# Substitutions in a nanobody directed at a NIPSNAP family protein

The target was a NIPSNAP family protein from Actinomycetes.

Target sequence: MITCVVDYTIDAAKVAEFERFAQRWIELVNEHGGTHHGYFLPSEGASDKALALFSFPSLAAYEEYRQLFGVHPDFVAADKIRDDSGCVLRYERSFMRPLLPD

Starting nanobody (VHH), numbered sequentially along the chain: QVQLVESGGGLVQTGDSLRLSCAASGRTSSIGPMGWFRQAPGKERELVAAIAGTGRVAYYADFAKGRFTISRDNAKNMLYLRMSSLKPEDTAVYYCAASEPGRYLADPDDADYWGQGTQVTVSS

This is the structural model for those sequences.
């Protein structure tokens, strides 16, 4: 089991667009062999930071999943929410060993 | 600076198989995902199948699943579409398409490069 942590810097004026982007990605991960642990959106503190956590059985499974991104219409449409709105300014991905509660 | 040239189209009977080929030339380092689109008379161009730059993962439109196979040979800069169990409704001009690395290929508007098209006609 490997967990991807995505650290986003978002445009604070476009949180609604980011929410639509995030909802689609939760669905896509869950439909395509992953387990999404959720997006965490600005509330108190920084207005422009968000996190996403999702897991795959292995890094190899994640890499196979990634091959869909440019050619599967559902994935392309989800990315276009971000691309058309500009809601994501930058992001970083980290791959970590999960230690989750039962 | 990318040229795509299709071949292998023609007239076939219902139930036949056909293999389309697309040769890529020019600045082939500018080629990422590749795919096949088709356009029947009076219809809009539609995705048939697309394949990731690695050649390992492909998407198929519903009408193509189980009948068509997309593949690519990156060493030869070739894209293929093997079509089996052909039906009259598969009659169309088939286009090879490509996008630059890191870009999309799921919609006609996504494509950076197009071939000239090759006619496939399936008679009953």
């Amino acid at each position: 089991m490997i967990t991807c942590v995505v650290d986003y810097t978002i445009d604070a004026a476009k949180v609604a667009e980011f929410e639509r982007f995030a909802q689609r990605w939760i669905e896509l991960v869950n439909e395509h062999g992953g387990t999404h642990h959720g997006y965490f959106l600005p509330s108190e503190g920084a207005s422009d930071k968000a996190l996403a956590l999702f897991s795959f059985p292995s890094l190899a499974a994640y890499e196979e999943y990634r091959q869909l991104f440019g050619v599967h219409p559902d994935f392309v449409a989800a990315d276009k929410i971000r691309d058309d709105s500009g809601c994501v300014l930058r992001y970083e991905r980290s791959f970590m060993r999960p230690l989750l509660p039962d | 600076q990318v040229q795509l040239v299709e071949s292998g189209g023609g007239l076939v009977q219902t139930g036949d198989s056909l293999r389309l080929s697309c040769a890529a030339s020019g600045r082939t380092s500018s080629i990422g995902p590749m795919g096949w689109f088709r356009q029947a008379p009076g219809k809009e161009r539609e995705l048939v199948a697309a394949i990731a730059g690695t050649g390992r993962v492909a998407y198929y439109a519903d009408f193509a699943k189980g009948r068509f196979t997309i593949s690519r040979d990156n060493a030869k800069n070739m894209l293929y579409l093997r079509m089996s169990s052909l039906k009259p409704e598969d009659t169309a001009v088939y286009y090879c398409a490509a996008s630059e690395p890191g870009r999309y290929l799921a919609d006609p508007d996504d494509a950076d490069y197009w071939g000239q098209g090759t006619q496939v006609t399936v008679s009953s």

All structures and binding effects were computed rather than measured.

## 1. p.Ala106Phe and p.Asp110Tyr

Relative to the parent, initially the starting nanobody, p.Ala106Phe with p.Asp110Tyr made the predicted interaction far weaker. In the binder's CDR3, Ala106 had rested against target Pro73 and Val76, and Asp110 had formed a salt bridge with target Lys80. The variant could not be placed reliably on the target. Crowding at 106, loss of the charge pair, or both may have been responsible.

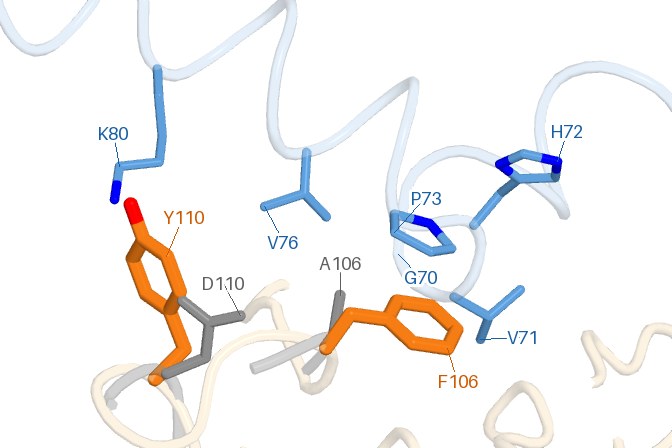
Substitutions p.Ala106Phe and p.Asp110Tyr near target Pro73, Val76 and Lys80, with old side chains gray, new ones orange and target residues blue. In every panel, a dashed line is a polar contact in that particular model; a bond that most other predictions lack is treated as absent in the text.

## 2. p.Ala52Ser and p.Ala106Phe

For p.Ala52Ser with p.Ala106Phe, predicted binding was sharply down. Binder Ala52, in CDR2, had only grazed target Gln67 and Val71, and the variant yielded no dependable complex. A second setback involving Phe106 suggested limited room beside target Pro73 and Val76, although that substitution was not tested alone.

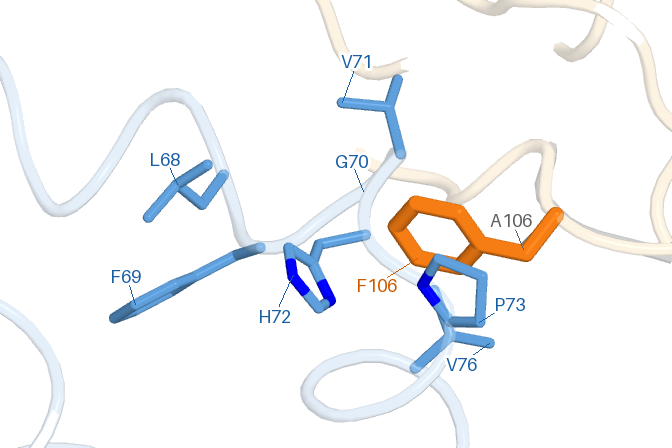
Substitution p.Ala106Phe, superimposed on the parent's pose, near target Pro73 and Val76.

## 3. p.Glu100Asp and p.Tyr104Arg

In terms of predicted binding, p.Glu100Asp with p.Tyr104Arg was a step backward from the parent. Binder Tyr104 had lain against target Val76, Asp79 and Lys80 and hydrogen-bonded to Asp79 and Asp83. Arginine kept the Val76 contact and formed a salt bridge with Asp83, but brought a positive charge close to Lys80. Repulsion and reduced packing probably outweighed the new pairing. Neither residue at binder position 100 engaged the target consistently.

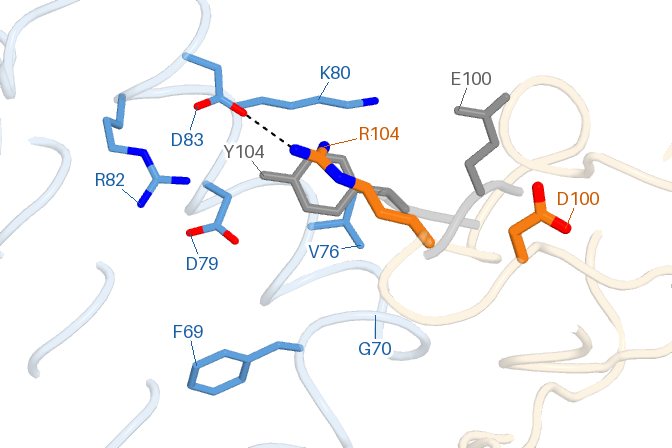
Substitutions p.Tyr104Arg and p.Glu100Asp, with target Val76, Asp79, Lys80 and Asp83.

## 4. p.Tyr59Ile and p.Tyr104Ser

For p.Tyr59Ile with p.Tyr104Ser, the computed binding verdict was strongly unfavorable. Binder Tyr59 had supplied CDR2 contacts with target His72 and Pro73, while Tyr104 had covered the adjoining helix. No trustworthy binding mode emerged, plausibly because both loops lost an aromatic surface at once.

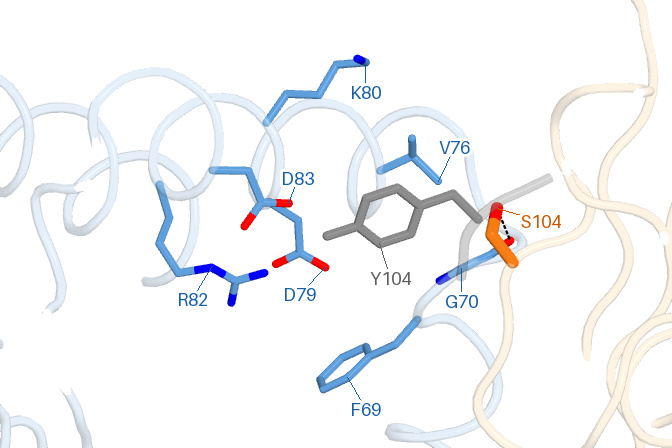
Substitution p.Tyr104Ser beside target Val76, Asp79, Lys80 and Asp83.

## 5. p.Arg56Tyr and p.Tyr59Val

Relative to the parent, p.Arg56Tyr with p.Tyr59Val made the modelled interaction much weaker. Binder Arg56 had formed a salt bridge with target Glu64, which neutral tyrosine cannot reproduce, and valine at 59 offered less reach toward target His72 and Pro73. The variant's placement was uncertain, and the two effects could not be separated.

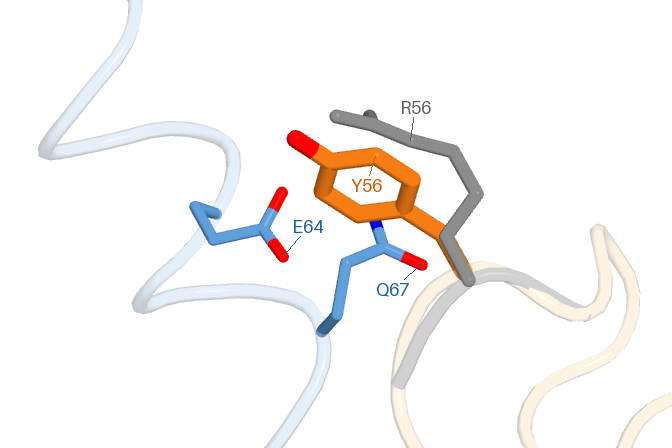
Substitution p.Arg56Tyr, overlaid on the parent's pose, with target Glu64 and Gln67.

## 6. p.Tyr59Lys and p.Leu105Lys

With p.Tyr59Lys and p.Leu105Lys, predicted binding fell steeply. Binder Leu105 had shared a backbone-to-backbone hydrogen bond with target Gly70, which lysine could in principle retain. No reliable complex was obtained, but charged side chains may have been poor replacements for the leucine and for the ring beside target Pro73.

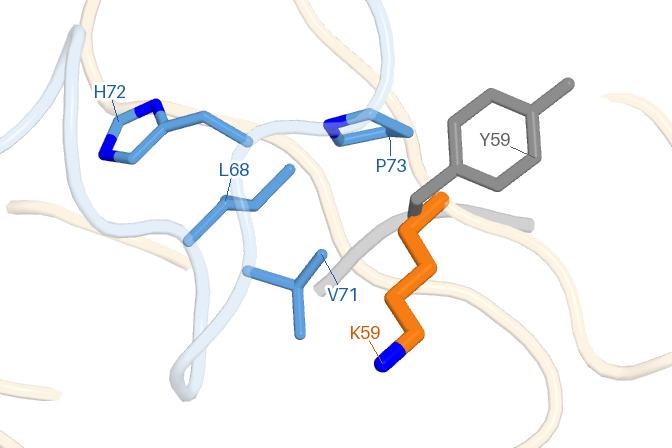
Substitution p.Tyr59Lys near target Val71, His72 and Pro73.

## 7. p.Ala52Leu and p.Tyr59Phe

In terms of computed binding, p.Ala52Leu with p.Tyr59Phe was a large step backward. Leucine added bulk near target Gln67 and Val71, while phenylalanine kept the ring that had met target His72 and Pro73 but lacked its hydroxyl. Crowding at 52 was a plausible cause, although without a credible pose a role for the hydroxyl remained open.

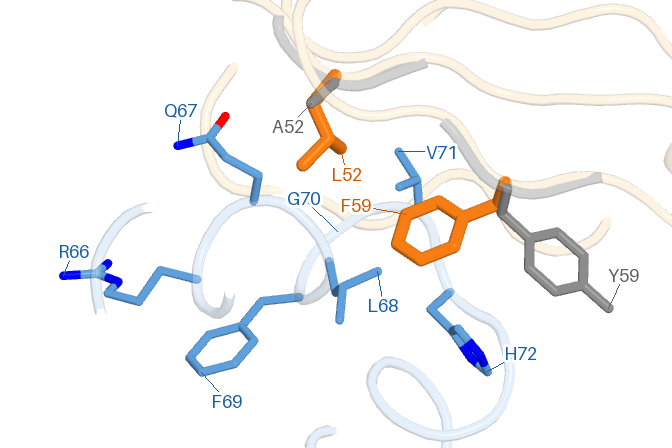
Substitutions p.Tyr59Phe and p.Ala52Leu, superimposed on the parent's pose, with target Gln67, Val71 and His72.

## 8. p.Val57Lys and p.Leu105Ile

For p.Val57Lys with p.Leu105Ile, the predicted binding verdict was favorable. Binder Val57 had contacted target Gln67 and Leu68, whereas lysine lay along Gln67 and Glu64, whose negative charge may have suited it. Binder Ile105 kept the backbone bond to target Gly70 and added packing against Val71.

Elsewhere, binder Ala52 settled against target Gln67 and binder Asp107 gained a salt bridge with target Lys80, while binder Ala50 lost its packing against Val71. Neither substitution could be credited alone, and both were carried forward in the new parent.

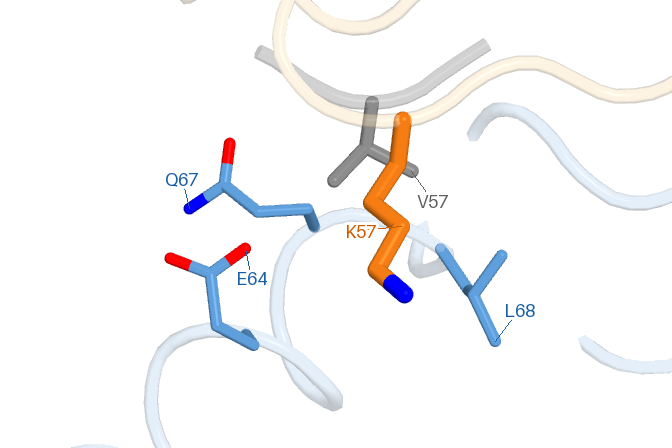
Substitution p.Val57Lys beside target Glu64, Gln67 and Leu68.

## 9. p.Ile51Tyr and p.Ile105Leu

Relative to the new parent, p.Ile51Tyr with p.Ile105Leu made the predicted interaction stronger. Binder residue 51 only brushed target Val71 before and after. The restored Leu105 kept the bond to target Gly70 but gave up isoleucine's packing against Val71.

The gain may have come indirectly, through an adjustment of CDR2. Binder Ala50 and Ala52 now both met Val71, and Arg56 gained a backbone hydrogen bond to target Gln67, while binder Ala52 and Thr54 lost their hold on Gln67. This variant became the parent, carrying Tyr51 and Lys57.

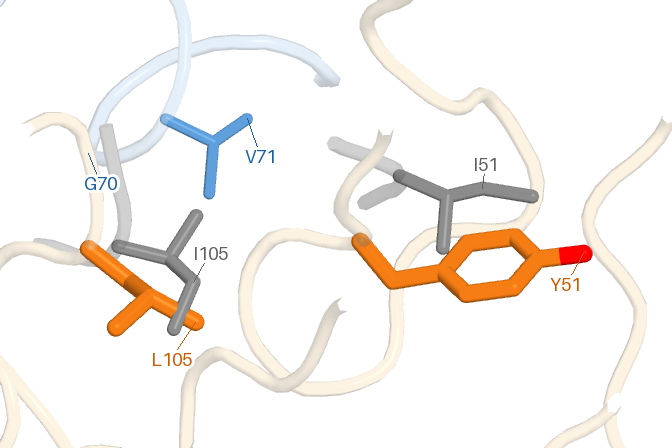
Substitutions p.Ile105Leu and p.Ile51Tyr, with target Gly70 and Val71.

## 10. p.Arg56Asn and p.Tyr104Ser

For p.Arg56Asn with p.Tyr104Ser, computed binding was far down. Binder Asn56 lost the salt bridge to target Glu64 and the backbone bond to Gln67. Binder Ser104 still met target Gly70 and Val76, but lacked tyrosine's packing against Asp79 and Lys80 and its hydrogen bond to Asp83. Binder Ala106 also lost contact with target Val71. Both shorter side chains apparently lacked the necessary reach.

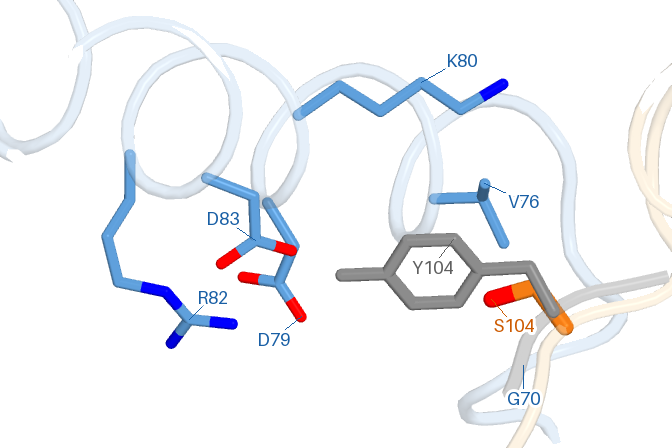
Substitution p.Tyr104Ser with target Gly70, Val76, Lys80 and Asp83.

## 11. p.Gly55Arg and p.Tyr104His

In terms of predicted binding, p.Gly55Arg with p.Tyr104His was a major step backward. Binder Gly55 had scarcely contacted target Gln67, and the variant had no well-defined placement. Histidine may have been too short to reach target Asp83, or replacing glycine may have strained the CDR2 turn.

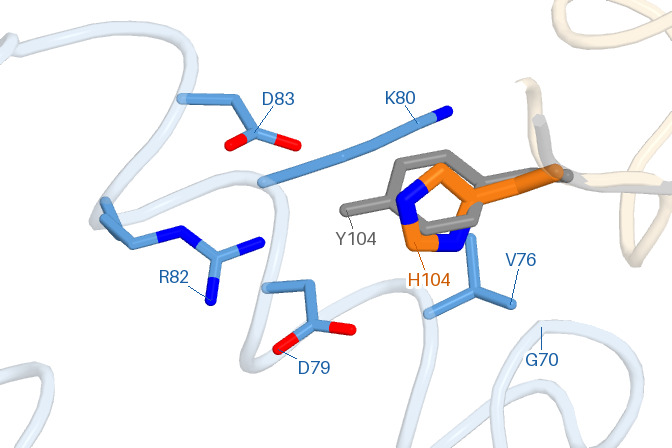
Substitution p.Tyr104His near target Val76, Asp79 and Asp83.

## 12. p.Tyr59Ala and p.Tyr104Phe

For p.Tyr59Ala with p.Tyr104Phe, the modelled binding verdict was highly unfavorable. Alanine removed the ring that had covered target Val71, His72 and Pro73, and phenylalanine lacked a hydroxyl to offer target Asp83. Either loss could have contributed, but the complex was too uncertain to interpret.

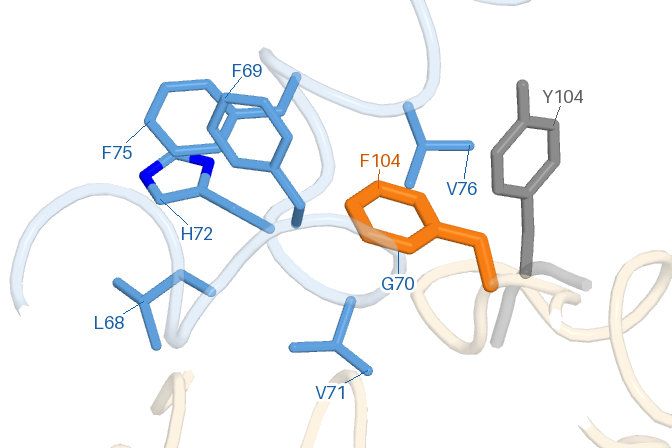
Substitution p.Tyr104Phe, overlaid on the parent's pose, with target Gly70, Phe75 and Val76.

## 13. p.Ala52Gly and p.Lys57Val

Relative to the parent, p.Ala52Gly with p.Lys57Val made the predicted interaction weaker. Without its methyl group, binder residue 52 merely skimmed target Val71. In this parent, Lys57 had packed against target Gln67 and Leu68 and made a backbone hydrogen bond to Gln67; valine retained only the Gln67 packing. Binder Ala106 also lost contact with target Pro73, so several small losses probably accumulated.

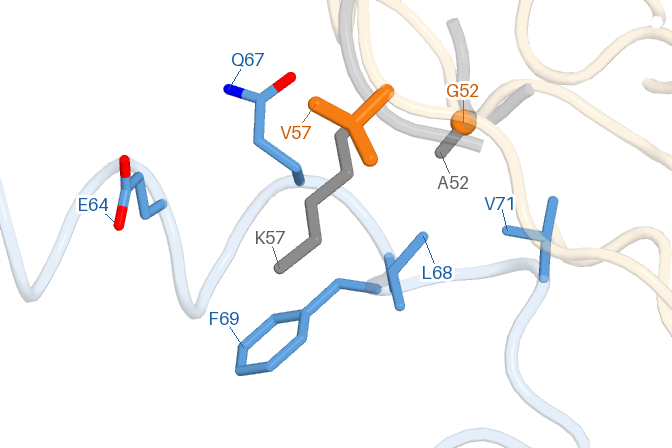
Substitutions p.Lys57Val and p.Ala52Gly near target Gln67, Leu68 and Val71.

## 14. p.Ala52Arg and p.Ala58Leu

With p.Ala52Arg and p.Ala58Leu, expected binding dropped sharply. Binder Ala52 had sat against target Val71, while Ala58 had made only marginal contact with target Leu68. No convincing pose was found. A long, charged residue probably fitted poorly beside Val71, although added bulk at 58 could also have mattered.

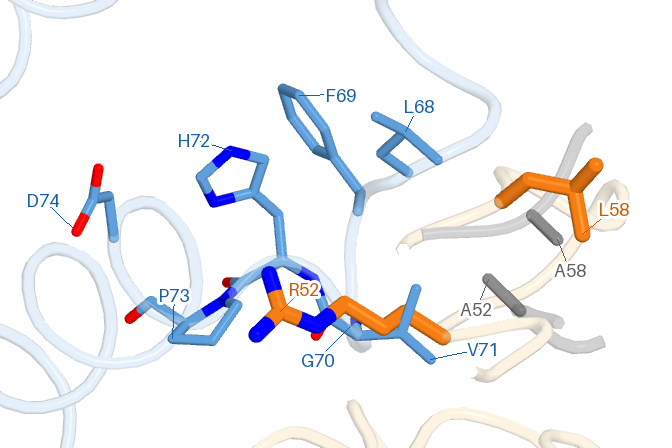
Substitutions p.Ala58Leu and p.Ala52Arg, superimposed on the parent's pose, with target Leu68 and Val71.

## 15. p.Gly55Val and p.Tyr59Phe

In terms of modelled binding, p.Gly55Val with p.Tyr59Phe was a large setback. Binder Phe59 preserved the packing against target Val71, His72 and Pro73, and Val55 made no persistent contact. Binder Arg56 lost its backbone bond to target Gln67, and Ala106 its contact with Val71. These modest changes did not fully explain the decline; a distorted turn or the missing hydroxyl may have contributed.

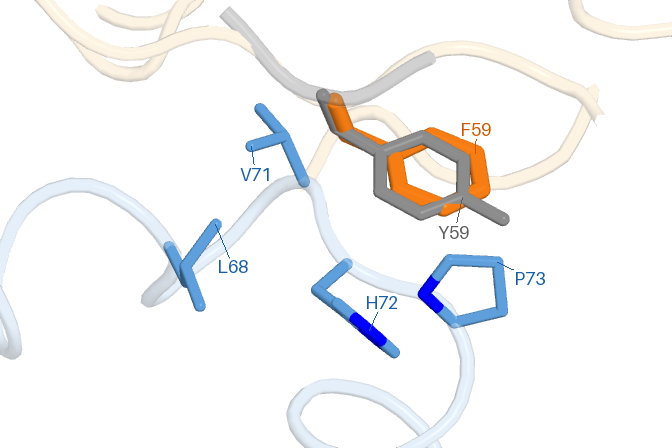
Substitution p.Tyr59Phe beside target Val71, His72 and Pro73.

## 16. p.Tyr51Gly and p.Arg56Lys

For p.Tyr51Gly with p.Arg56Lys, the predicted binding verdict was neutral, and the parent was retained. Binder Gly51, like tyrosine, only grazed target Val71. Binder Lys56 kept the backbone bond to target Gln67 but not the salt bridge to Glu64, and binder Ala52 lost its Val71 packing. Neither the Tyr51 ring nor that salt bridge appeared indispensable in this combination.

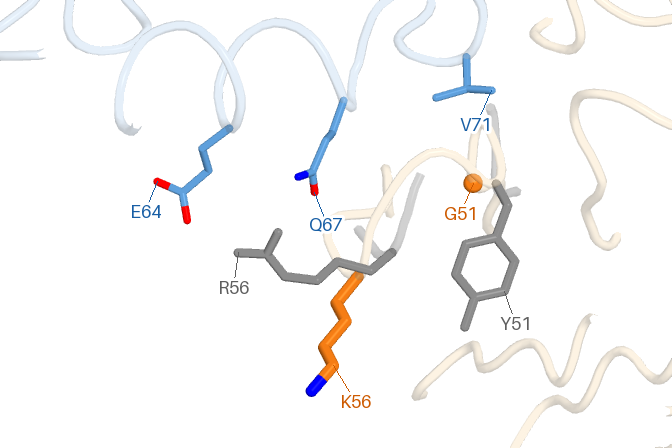
Substitutions p.Arg56Lys and p.Tyr51Gly, with target Glu64, Gln67 and Val71.

## 17. p.Tyr59Met and p.Ala106Leu

Relative to the parent, p.Tyr59Met with p.Ala106Leu made the computed interaction far weaker. Binder Tyr59 and Ala106 had both contacted target Val71 and Pro73, with Ala106 also meeting Val76. The variant could not be positioned with confidence. Flexible methionine may have replaced the flat ring poorly, and leucine may have overfilled the space at 106.

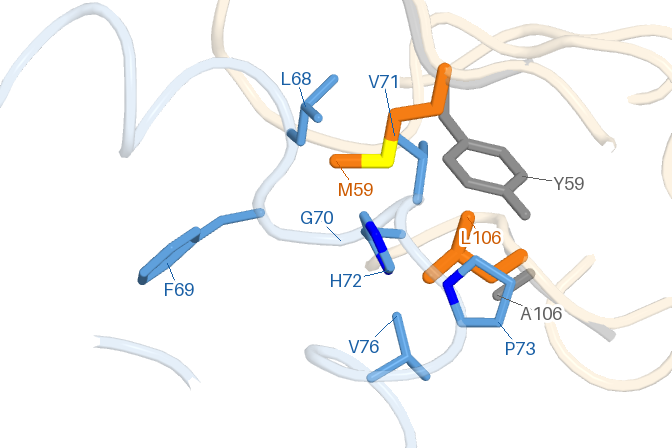
Substitutions p.Ala106Leu and p.Tyr59Met, overlaid on the parent's pose, with target Val71, Pro73 and Val76.

## Final design and predicted preferences

The best design was variant 9, which differed from the starting nanobody by p.Ile51Tyr and p.Val57Lys. It was predicted to bind far better than the start, and its interface was modelled with moderate confidence.

Final sequence: QVQLVESGGGLVQTGDSLRLSCAASGRTSSIGPMGWFRQAPGKERELVAAYAGTGRKAYYADFAKGRFTISRDNAKNMLYLRMSSLKPEDTAVYYCAASEPGRYLADPDDADYWGQGTQVTVSS

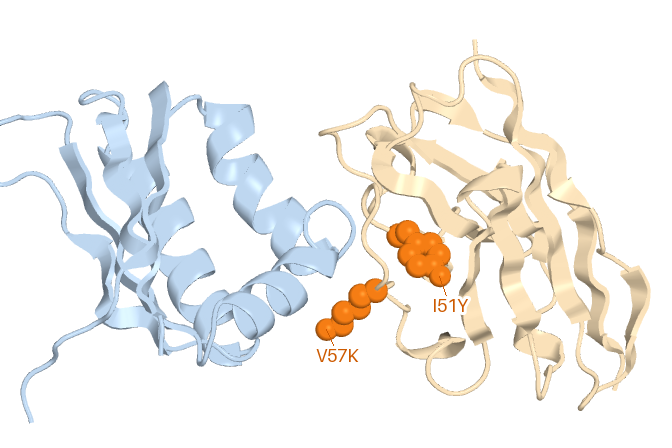
The final complex, with the target pale blue, the binder pale orange and the side chains from p.Ile51Tyr and p.Val57Lys as orange spheres.

The predictions favored a binder that covered the target's Phe69 to His72 loop and both flanking helices. Because substitutions came in pairs, preferences at single positions remained inferences. In CDR3, the favored arrangement had Tyr104 lying along the target helix and hydrogen-bonding to Asp83, leucine or isoleucine at 105 bonding through its backbone to target Gly70, a small Ala106 against target Val71, Pro73 and Val76, and an acidic Asp110 opposite target Lys80.

In CDR2, the predictions favored Tyr59 over target Val71 to Pro73, with framework Leu47 also meeting Pro73, and alanines at 50 and 52 beside Val71. Long, basic side chains suited binder positions 56 and 57 near target Glu64 and Gln67, while position 51 appeared permissive. The predictions argued against replacing binder Tyr59 or Tyr104, even with phenylalanine, and against enlarging Ala52, Gly55 or Ala106.